Mutations in a minibinder designed against VacJ

The target was VacJ from Pseudomonadota.

Target sequence: MFYVVERSIVVLKPKQPFLDWINNSLATSSETLLDLQSIRIDCNSYLIPEVNEIESGVAFVDDIYESLFQMELASWSEEQELWPQELTLKMFWEWFDVEISPTLIDISGDESDSTQDDKTNEEHETIH

Starting minibinder sequence: VAVIPPPGMSEEEIAKQKIEMNGFYFKKIMRRIMLEMEIAIKKIEEGPEGEKEKYKKILAELLEEMGKRIEKFKEDYKELKEELKEARQ

Structure prediction before any mutation:
Amino acid sequence: MFYVVERSIVVLKPKQPFLDWINNSLATSSETLLDLQSIRIDCNSYLIPEVNEIESGVAFVDDIYESLFQMELASWSEEQELWPQELTLKMFWEWFDVEISPTLIDISGDESDSTQDDKTNEEHETIH
Amino acid sequence: VAVIPPPGMSEEEIAKQKIEMNGFYFKKIMRRIMLEMEIAIKKIEEGPEGEKEKYKKILAELLEEMGKRIEKFKEDYKELKEELKEARQ
Repeated sequence: MFYVVERSIVVLKPKQPFLDWINNSLATSSETLLDLQSIRIDCNSYLIPEVNEIESGVAFVDDIYESLFQMELASWSEEQELWPQELTLKMFWEWFDVEISPTLIDISGDESDSTQDDKTNEEHETIH
Repeated sequence: VAVIPPPGMSEEEIAKQKIEMNGFYFKKIMRRIMLEMEIAIKKIEEGPEGEKEKYKKILAELLEEMGKRIEKFKEDYKELKEELKEARQ
């Protein structure tokens, strides 16, 4: 059974400025080895409150951009002294491609969702 | 360990979240190092003969960094487990 989840998703995909930071600030050897394709293999996906349109999702991301930026930086180095000294909204949109998907559908088939569906579980509730 | 707790989270819940985030950051850093090693190995196998020793040295440096990150993770995990134990008392 497919379920529409009352959440939306934001995926952050690093862009060249983020890669430049990795290669310039986190390099522990004499050569930069990573490219953009390789660092996009494992992008973070963030659940956000449900939005009905992209503009609302952008507004929400703008509101929490610094926390998202910090999460991305921490995923590569927890040493905050290596992070950019100031994280601005402009930098955030320059460093990431932000994909906002308002509609999220759960197709995992997790029967635990049926415990929240009172129509589906009403016969099972009598067993309580 | 960088954590963004919801308001009103208990000391025990914060300690548990720190343990989970420590594991998350460790996986991310290990994947970074593994990607760099994979690139270095390709350079050794497919690159110019005159550059092989450079990339072998880089590979050795990445292996050493991996070991350092594993030891740091183990030490951090032990500290976080003690914080959780204290939060439960």

All structures and binding outcomes described here were computed, not measured.

1. Mutant E36M was predicted to bind the target more strongly. On the binder's first helix, E36 had rested against target L34, whereas methionine reached both L33 and L34. Binder L35 also met target L34, and binder R32 gained a hydrogen bond to the backbone of target S75, although binder K28 lost its packing there. A flexible nonpolar side chain probably suited the leucine patch better than a carboxylate, which is costly to shield from water. The mutant became the baseline, the design on which further mutations were made and against which they were judged.

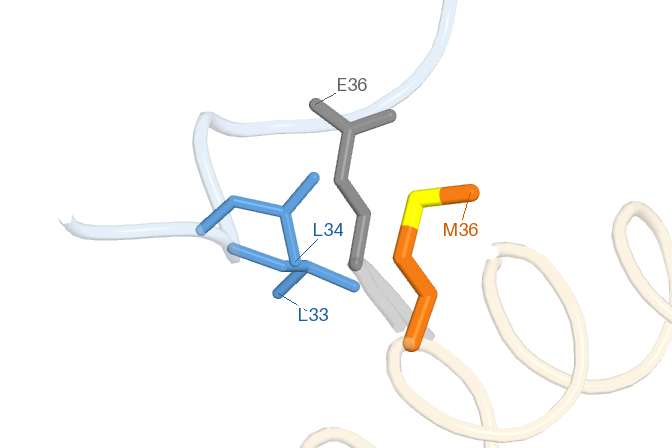
E36M is shown with target L33 and L34, with the old side chain in gray, the new one in orange and target residues in blue. Throughout, dashed lines are the polar contacts of just the one model drawn; only those that persist from model to model count as bonds in the text.

2. With E20Y, the binder was predicted to grip the target less well. Neither glutamate nor tyrosine at this first-helix position made a lasting contact with the target, so the contacts did not explain the decline. The baseline kept E20.

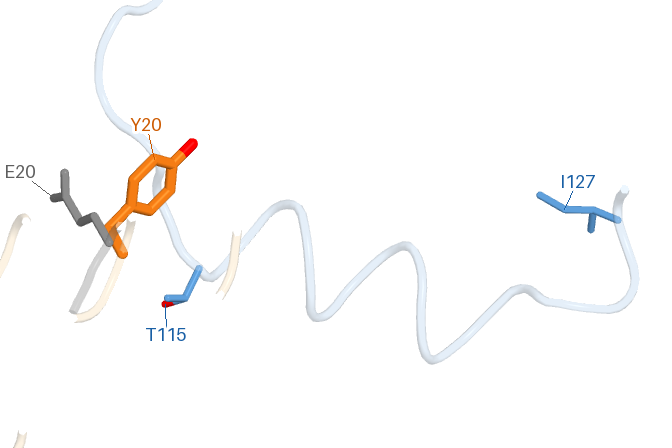
E20Y is shown with target T115 and I127.

3. Against the target, R31H, Y55K and L84H together made for a worse binder in the prediction. On the first helix, R31 had formed a salt bridge with target D42, but the shorter, mostly neutral histidine found no stable partner. On the second helix, Y55K exchanged a hydrogen bond to target E31 and packing against target L33 for a salt bridge with E31. Binder position 84 remained out of contact. Elsewhere, binder I4, I29 and R32 gained contacts with target S67, W76 and D42, respectively, while binder K28 stopped packing against D42. Losing the R31 salt bridge was a plausible cost, but this step did not isolate it. None of the mutations was kept.

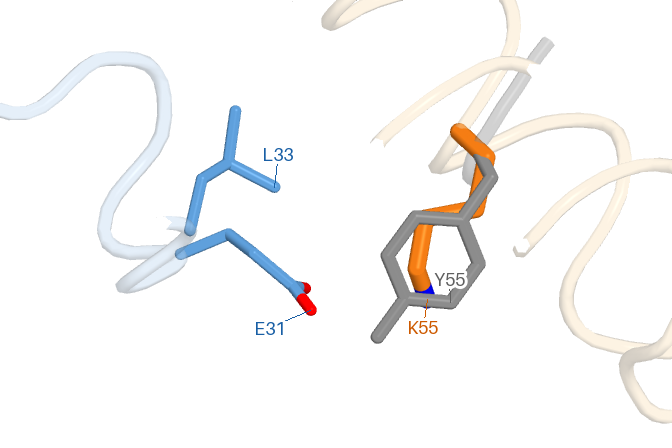
Y55K is shown with target E31 and L33.

4. Mutant I39V showed diminished predicted binding. I39, on the binder's first helix, had leaned on target L33, which valine only grazed. The binder also shifted on the target, and its L35 lost contact with target L34 and S38. Valine is just one carbon smaller than isoleucine, which suggested that this patch required sufficient reach as well as nonpolar character. The baseline retained I39.

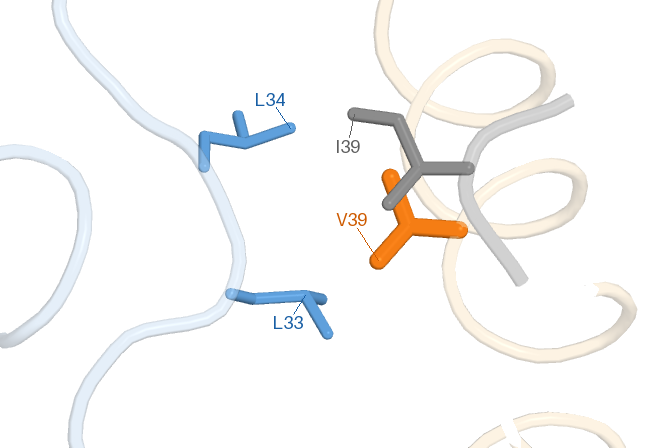
I39V is shown with target L33 and L34.

5. With E65K, the modelled grip on the target stayed about the same. The glutamate, on the second helix, had no persistent target contact, and lysine merely brushed target L26 and T28. A salt bridge appeared between binder R69 and target E78 without evident benefit, perhaps because exposed charges are already well satisfied by water. The baseline was unchanged.

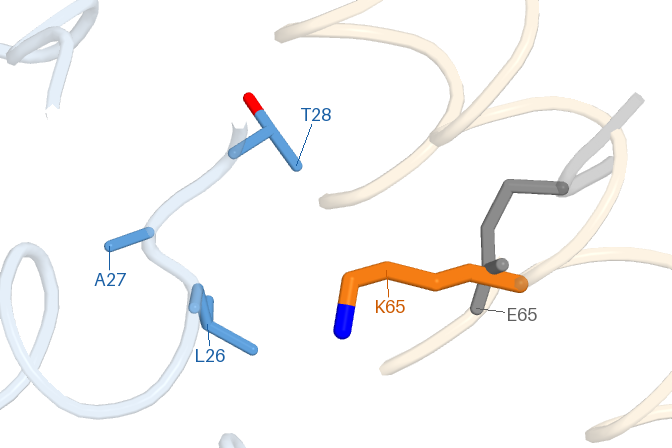
E65K is shown with target L26, A27 and T28.

6. The combination of A2P, I4L, E65K and R69Q made for a better predicted binder. In the binder's N-terminal loop, A2 had only skimmed target E78 and Q80, whereas proline settled against Q70, A74 and W83. I4L replaced a marginal contact with target Q70 by packing against target S67. On the second helix, K65 now donated a hydrogen bond to the backbone of target L26 and lay against T28, while position 69 had no steady contact before or after.

Binder K28, I29 and R32 gained contacts with target S75, W76 and the D42 backbone, respectively, and binder M21 and F24 came away from target M71. Since E65K alone had made little difference, better loop packing was a reasonable explanation, though the mutations may have depended on one another. All four entered the baseline.

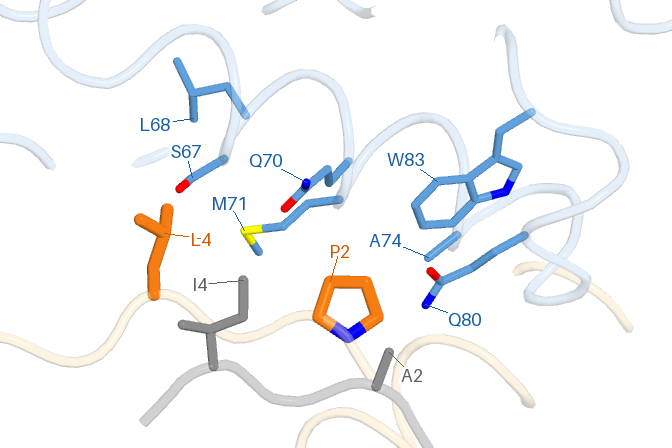
A2P and I4L are shown with target S67, L68, Q70, M71, A74, Q80 and W83.

7. Mutant P5V had enhanced target binding in the computation. Neither residue at this loop position held a contact with the target, leaving the gain without a direct explanation. Removing proline's backbone restraint may have let the loop sit more comfortably. The mutation was carried forward.

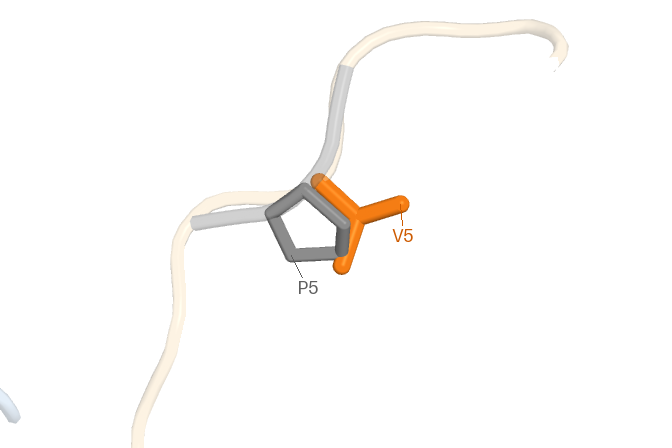
P5V is shown, with no target residue near enough to be drawn.

8. With P6L, R32G and Y77D, the binder was expected to grip the target better. Position 6 in the loop and position 77 on the second helix did not engage the target in either form. Binder R32 had made a salt bridge with target D42, hydrogen bonds to D42 and S75, and a packing contact with W76. Glycine kept only a faint touch on W76.

In exchange, binder I29 formed a backbone-to-backbone hydrogen bond with target S75, and binder F24 and L35 met target N44 and S38, respectively. Removing the long arginine may have allowed the first helix to approach more closely, but its effect was not separated from those of the other mutations. All three joined the baseline.

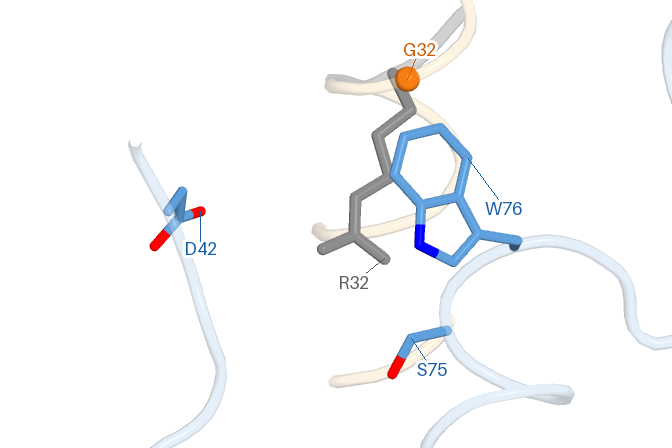
R32G is shown with target D42, S75 and W76.

9. Against the target, F24W, R31H and E61Q made for a poorer predicted binder. Tryptophan lay against target N44 as phenylalanine had, with no new partner for its larger ring. R31H again removed the salt bridge to target D42. On the second helix, E61 had hydrogen-bonded to target T28 and S29 and pressed against T28, whereas glutamine made only glancing contact with that loop. Binder L35 also left target S38. The lost polar interactions probably mattered, a carboxylate generally being a stronger hydrogen-bond acceptor than an amide, but their shares were unresolved. The baseline stood.

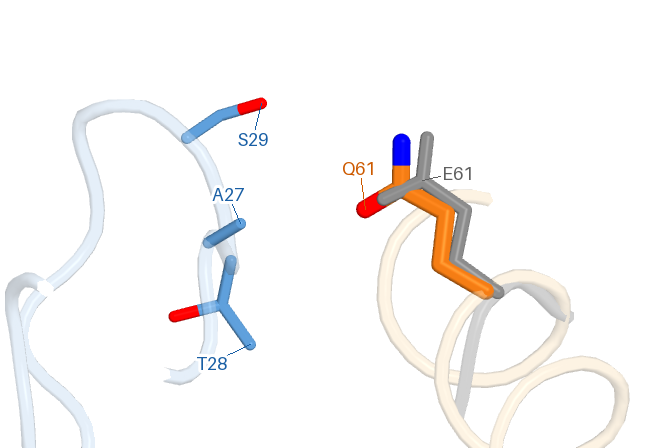
E61Q is shown with target A27, T28 and S29.

10. Mutant Y55N roughly preserved predicted binding. The tyrosine had both hydrogen-bonded to and rested on target E31, and the shorter asparagine did neither. Binder E61 also lost its hydrogen bond and packing with target T28. These interactions apparently contributed little net stability, showing that a contact in a model need not be essential. The baseline kept Y55.

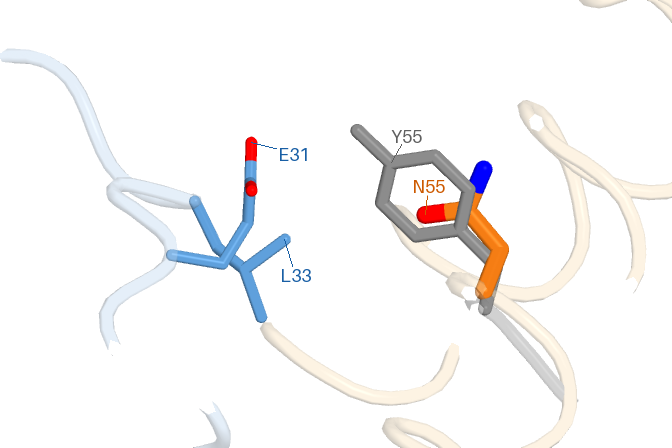
Y55N is shown with target E31 and L33.

11. With F73Y, the binder was computed to hold the target about as well as before. This second-helix position had no sustained target contact with either ring, consistent with the added hydroxyl having little effect. The mutation was not adopted.

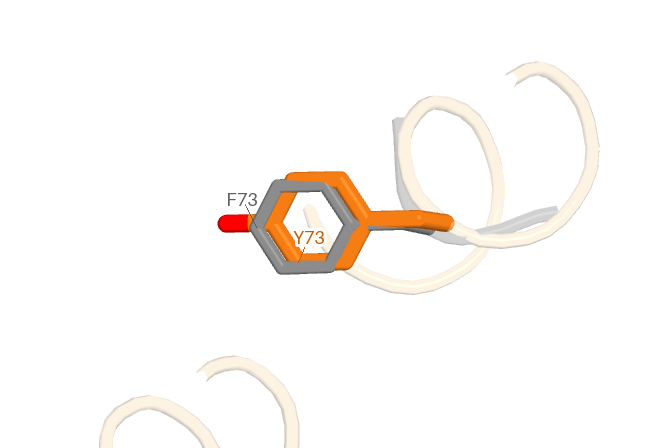
F73Y is shown, with no target residue within drawing distance.

12. K28R made for an essentially unchanged binder in the prediction. On the first helix, arginine reproduced the lysine's salt bridge with target D42, its hydrogen bonds to the D42 backbone and to N44, and its packing against S75. Binder L62 met target T28 and binder Q69 hydrogen-bonded to target E78, while binder L35 lost target S38. Either long, positively charged side chain therefore seemed to satisfy this site. K28 remained in the baseline.

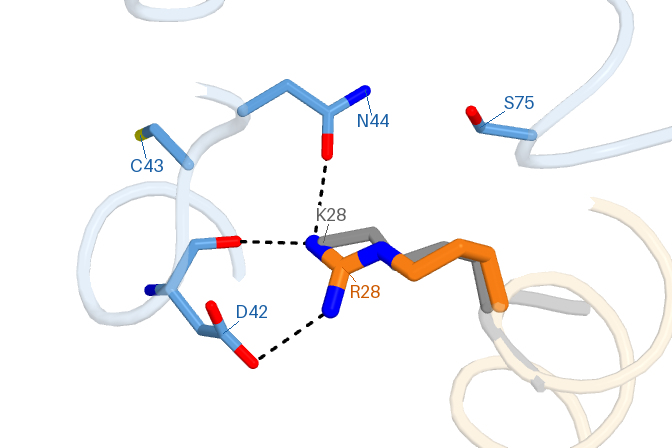
K28R is shown with target D42, C43, N44 and S75.

13. The mutant carrying F24Y, K28Y and I39E had weaker predicted binding. Binder Y24 hydrogen-bonded to target N44 in place of the former packing. Binder Y28 still lay against target S75, but lacked the lysine's salt bridge and hydrogen bonds at D42 and N44. Binder E39 maintained contact with target L33, placing a charge against a nonpolar side chain, and binder L35 lost target L34 and S38.

New contacts from binder P2, M36 and Q69 to target M71, I22 and E78, respectively, did not compensate. The missing positive charge at position 28 and the added negative charge at position 39 were both plausible causes, though neither was tested alone. The set was discarded.

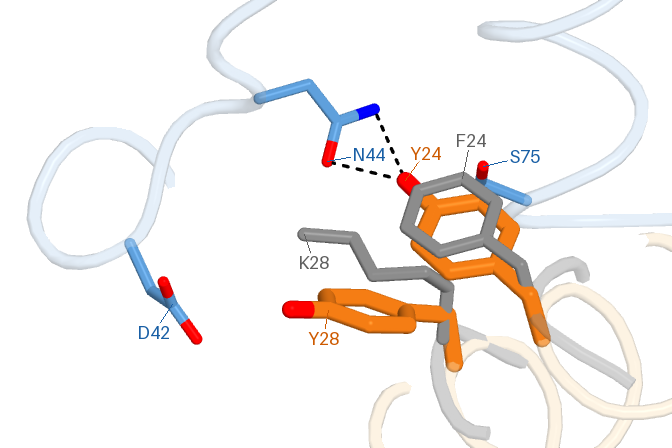
K28Y and F24Y are shown with target D42, N44 and S75.

14. With Y25W, R31Y and I58H, the predicted grip on the target was far worse. On the first helix, W25 retained the tyrosine's packing against target M71 and A74 and extended it to S75. R31Y gave up the salt bridge to target D42 and scarcely reached target S38 and I41. On the second helix, I58H moved its contact from target E31 to S29.

Binder I39 gained target T32 and L34, but binder F24 lost target N44, and binder L35 lost target L34 and S38. The missing salt bridge, together with bulky rings disturbing the fit of the first helix, could have accounted for the large decline, although no single mutation could be blamed. The baseline was retained.

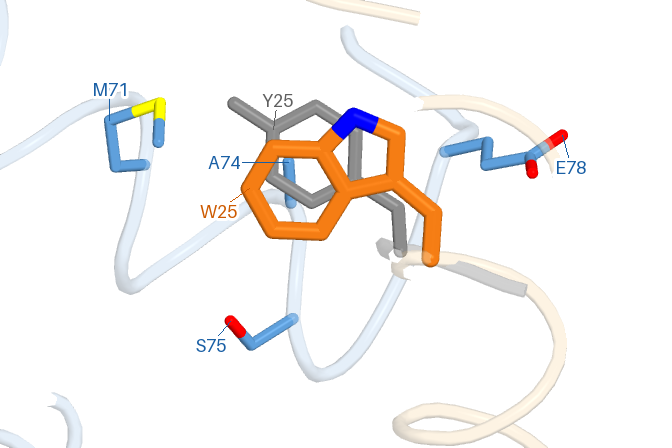
Y25W is shown with target M71, A74, S75 and E78.

15. Against the target, P2V made for a binder of about equal predicted strength. Valine kept the loop's contacts with target Q70 and W83 and exchanged A74 for M71. Binder F24 and M36 lost their packing against target N44 and L26, respectively. A compact nonpolar residue appeared sufficient here, with no particular need for the proline ring. The baseline kept P2.

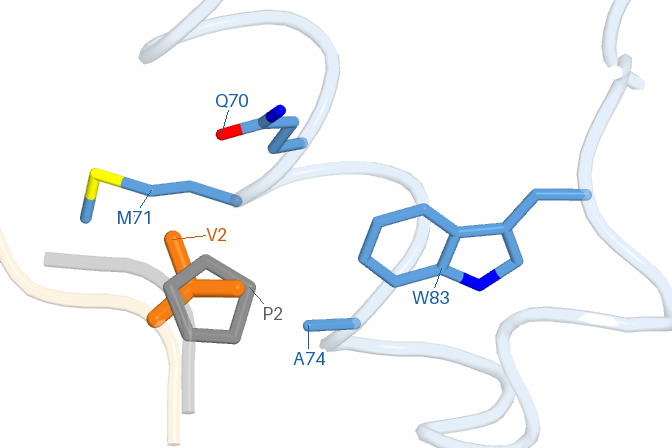
P2V is shown with target Q70, M71, A74 and W83.

16. Mutant I33L left modelled binding about the same. Neither isomer at this first-helix position engaged the target steadily, and a new hydrogen bond between binder Q69 and target E78 brought no clear advantage. The mutation was not carried forward.

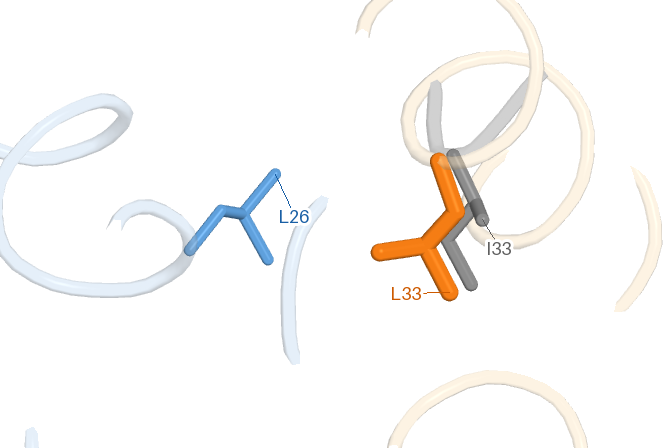
I33L is shown with target L26.

The best design overall was the baseline established in step 8, which carried A2P, I4L, P5V, P6L, R32G, E36M, E65K, R69Q and Y77D. It was predicted to be a far better binder than the starting design, and its interface was modelled with confidence.

Final sequence: VPVLVLPGMSEEEIAKQKIEMNGFYFKKIMRGIMLMMEIAIKKIEEGPEGEKEKYKKILAELLEKMGKQIEKFKEDDKELKEELKEARQ

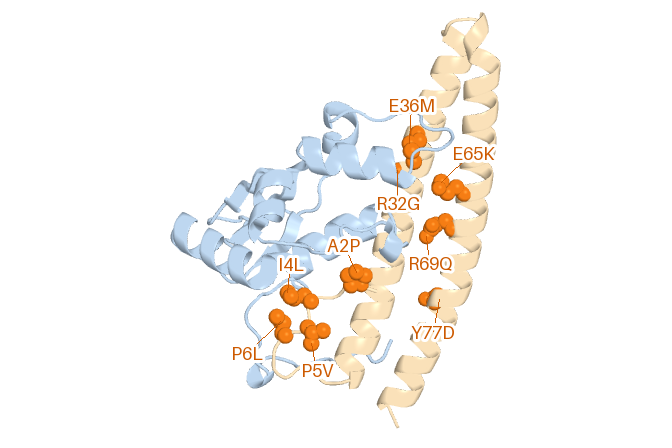
The whole final complex is shown with the target in pale blue, the binder in pale orange and the side chains that differ from the start as orange spheres.

The predictions favored a binder whose first helix presented nonpolar side chains of adequate length to target L26, L33 and L34, as binder L35, M36 and I39 did. The same helix supplied long, positively charged residues to target D42: lysine or arginine at position 28, and arginine at position 31. Binder F24 covered target N44, binder Y25 covered target M71 and A74, and binder I29 lay along target S75 to E78, with glycine accommodated nearby at binder position 32. In the loop, proline or valine at position 2 suited the surface around target Q70 and W83. On the second helix, binder E61 hydrogen-bonded to target T28 and S29, and binder K54, Y55 and I58 met target E31, although the tyrosine was replaceable.

The predictions disfavored glutamate at binder position 36, shortening I39 to valine and, for no evident reason, tyrosine at position 20. Less certainly, because these changes occurred only in combinations, they argued against replacing binder R31, removing the charge of K28 or E61, or placing a charge at position 39.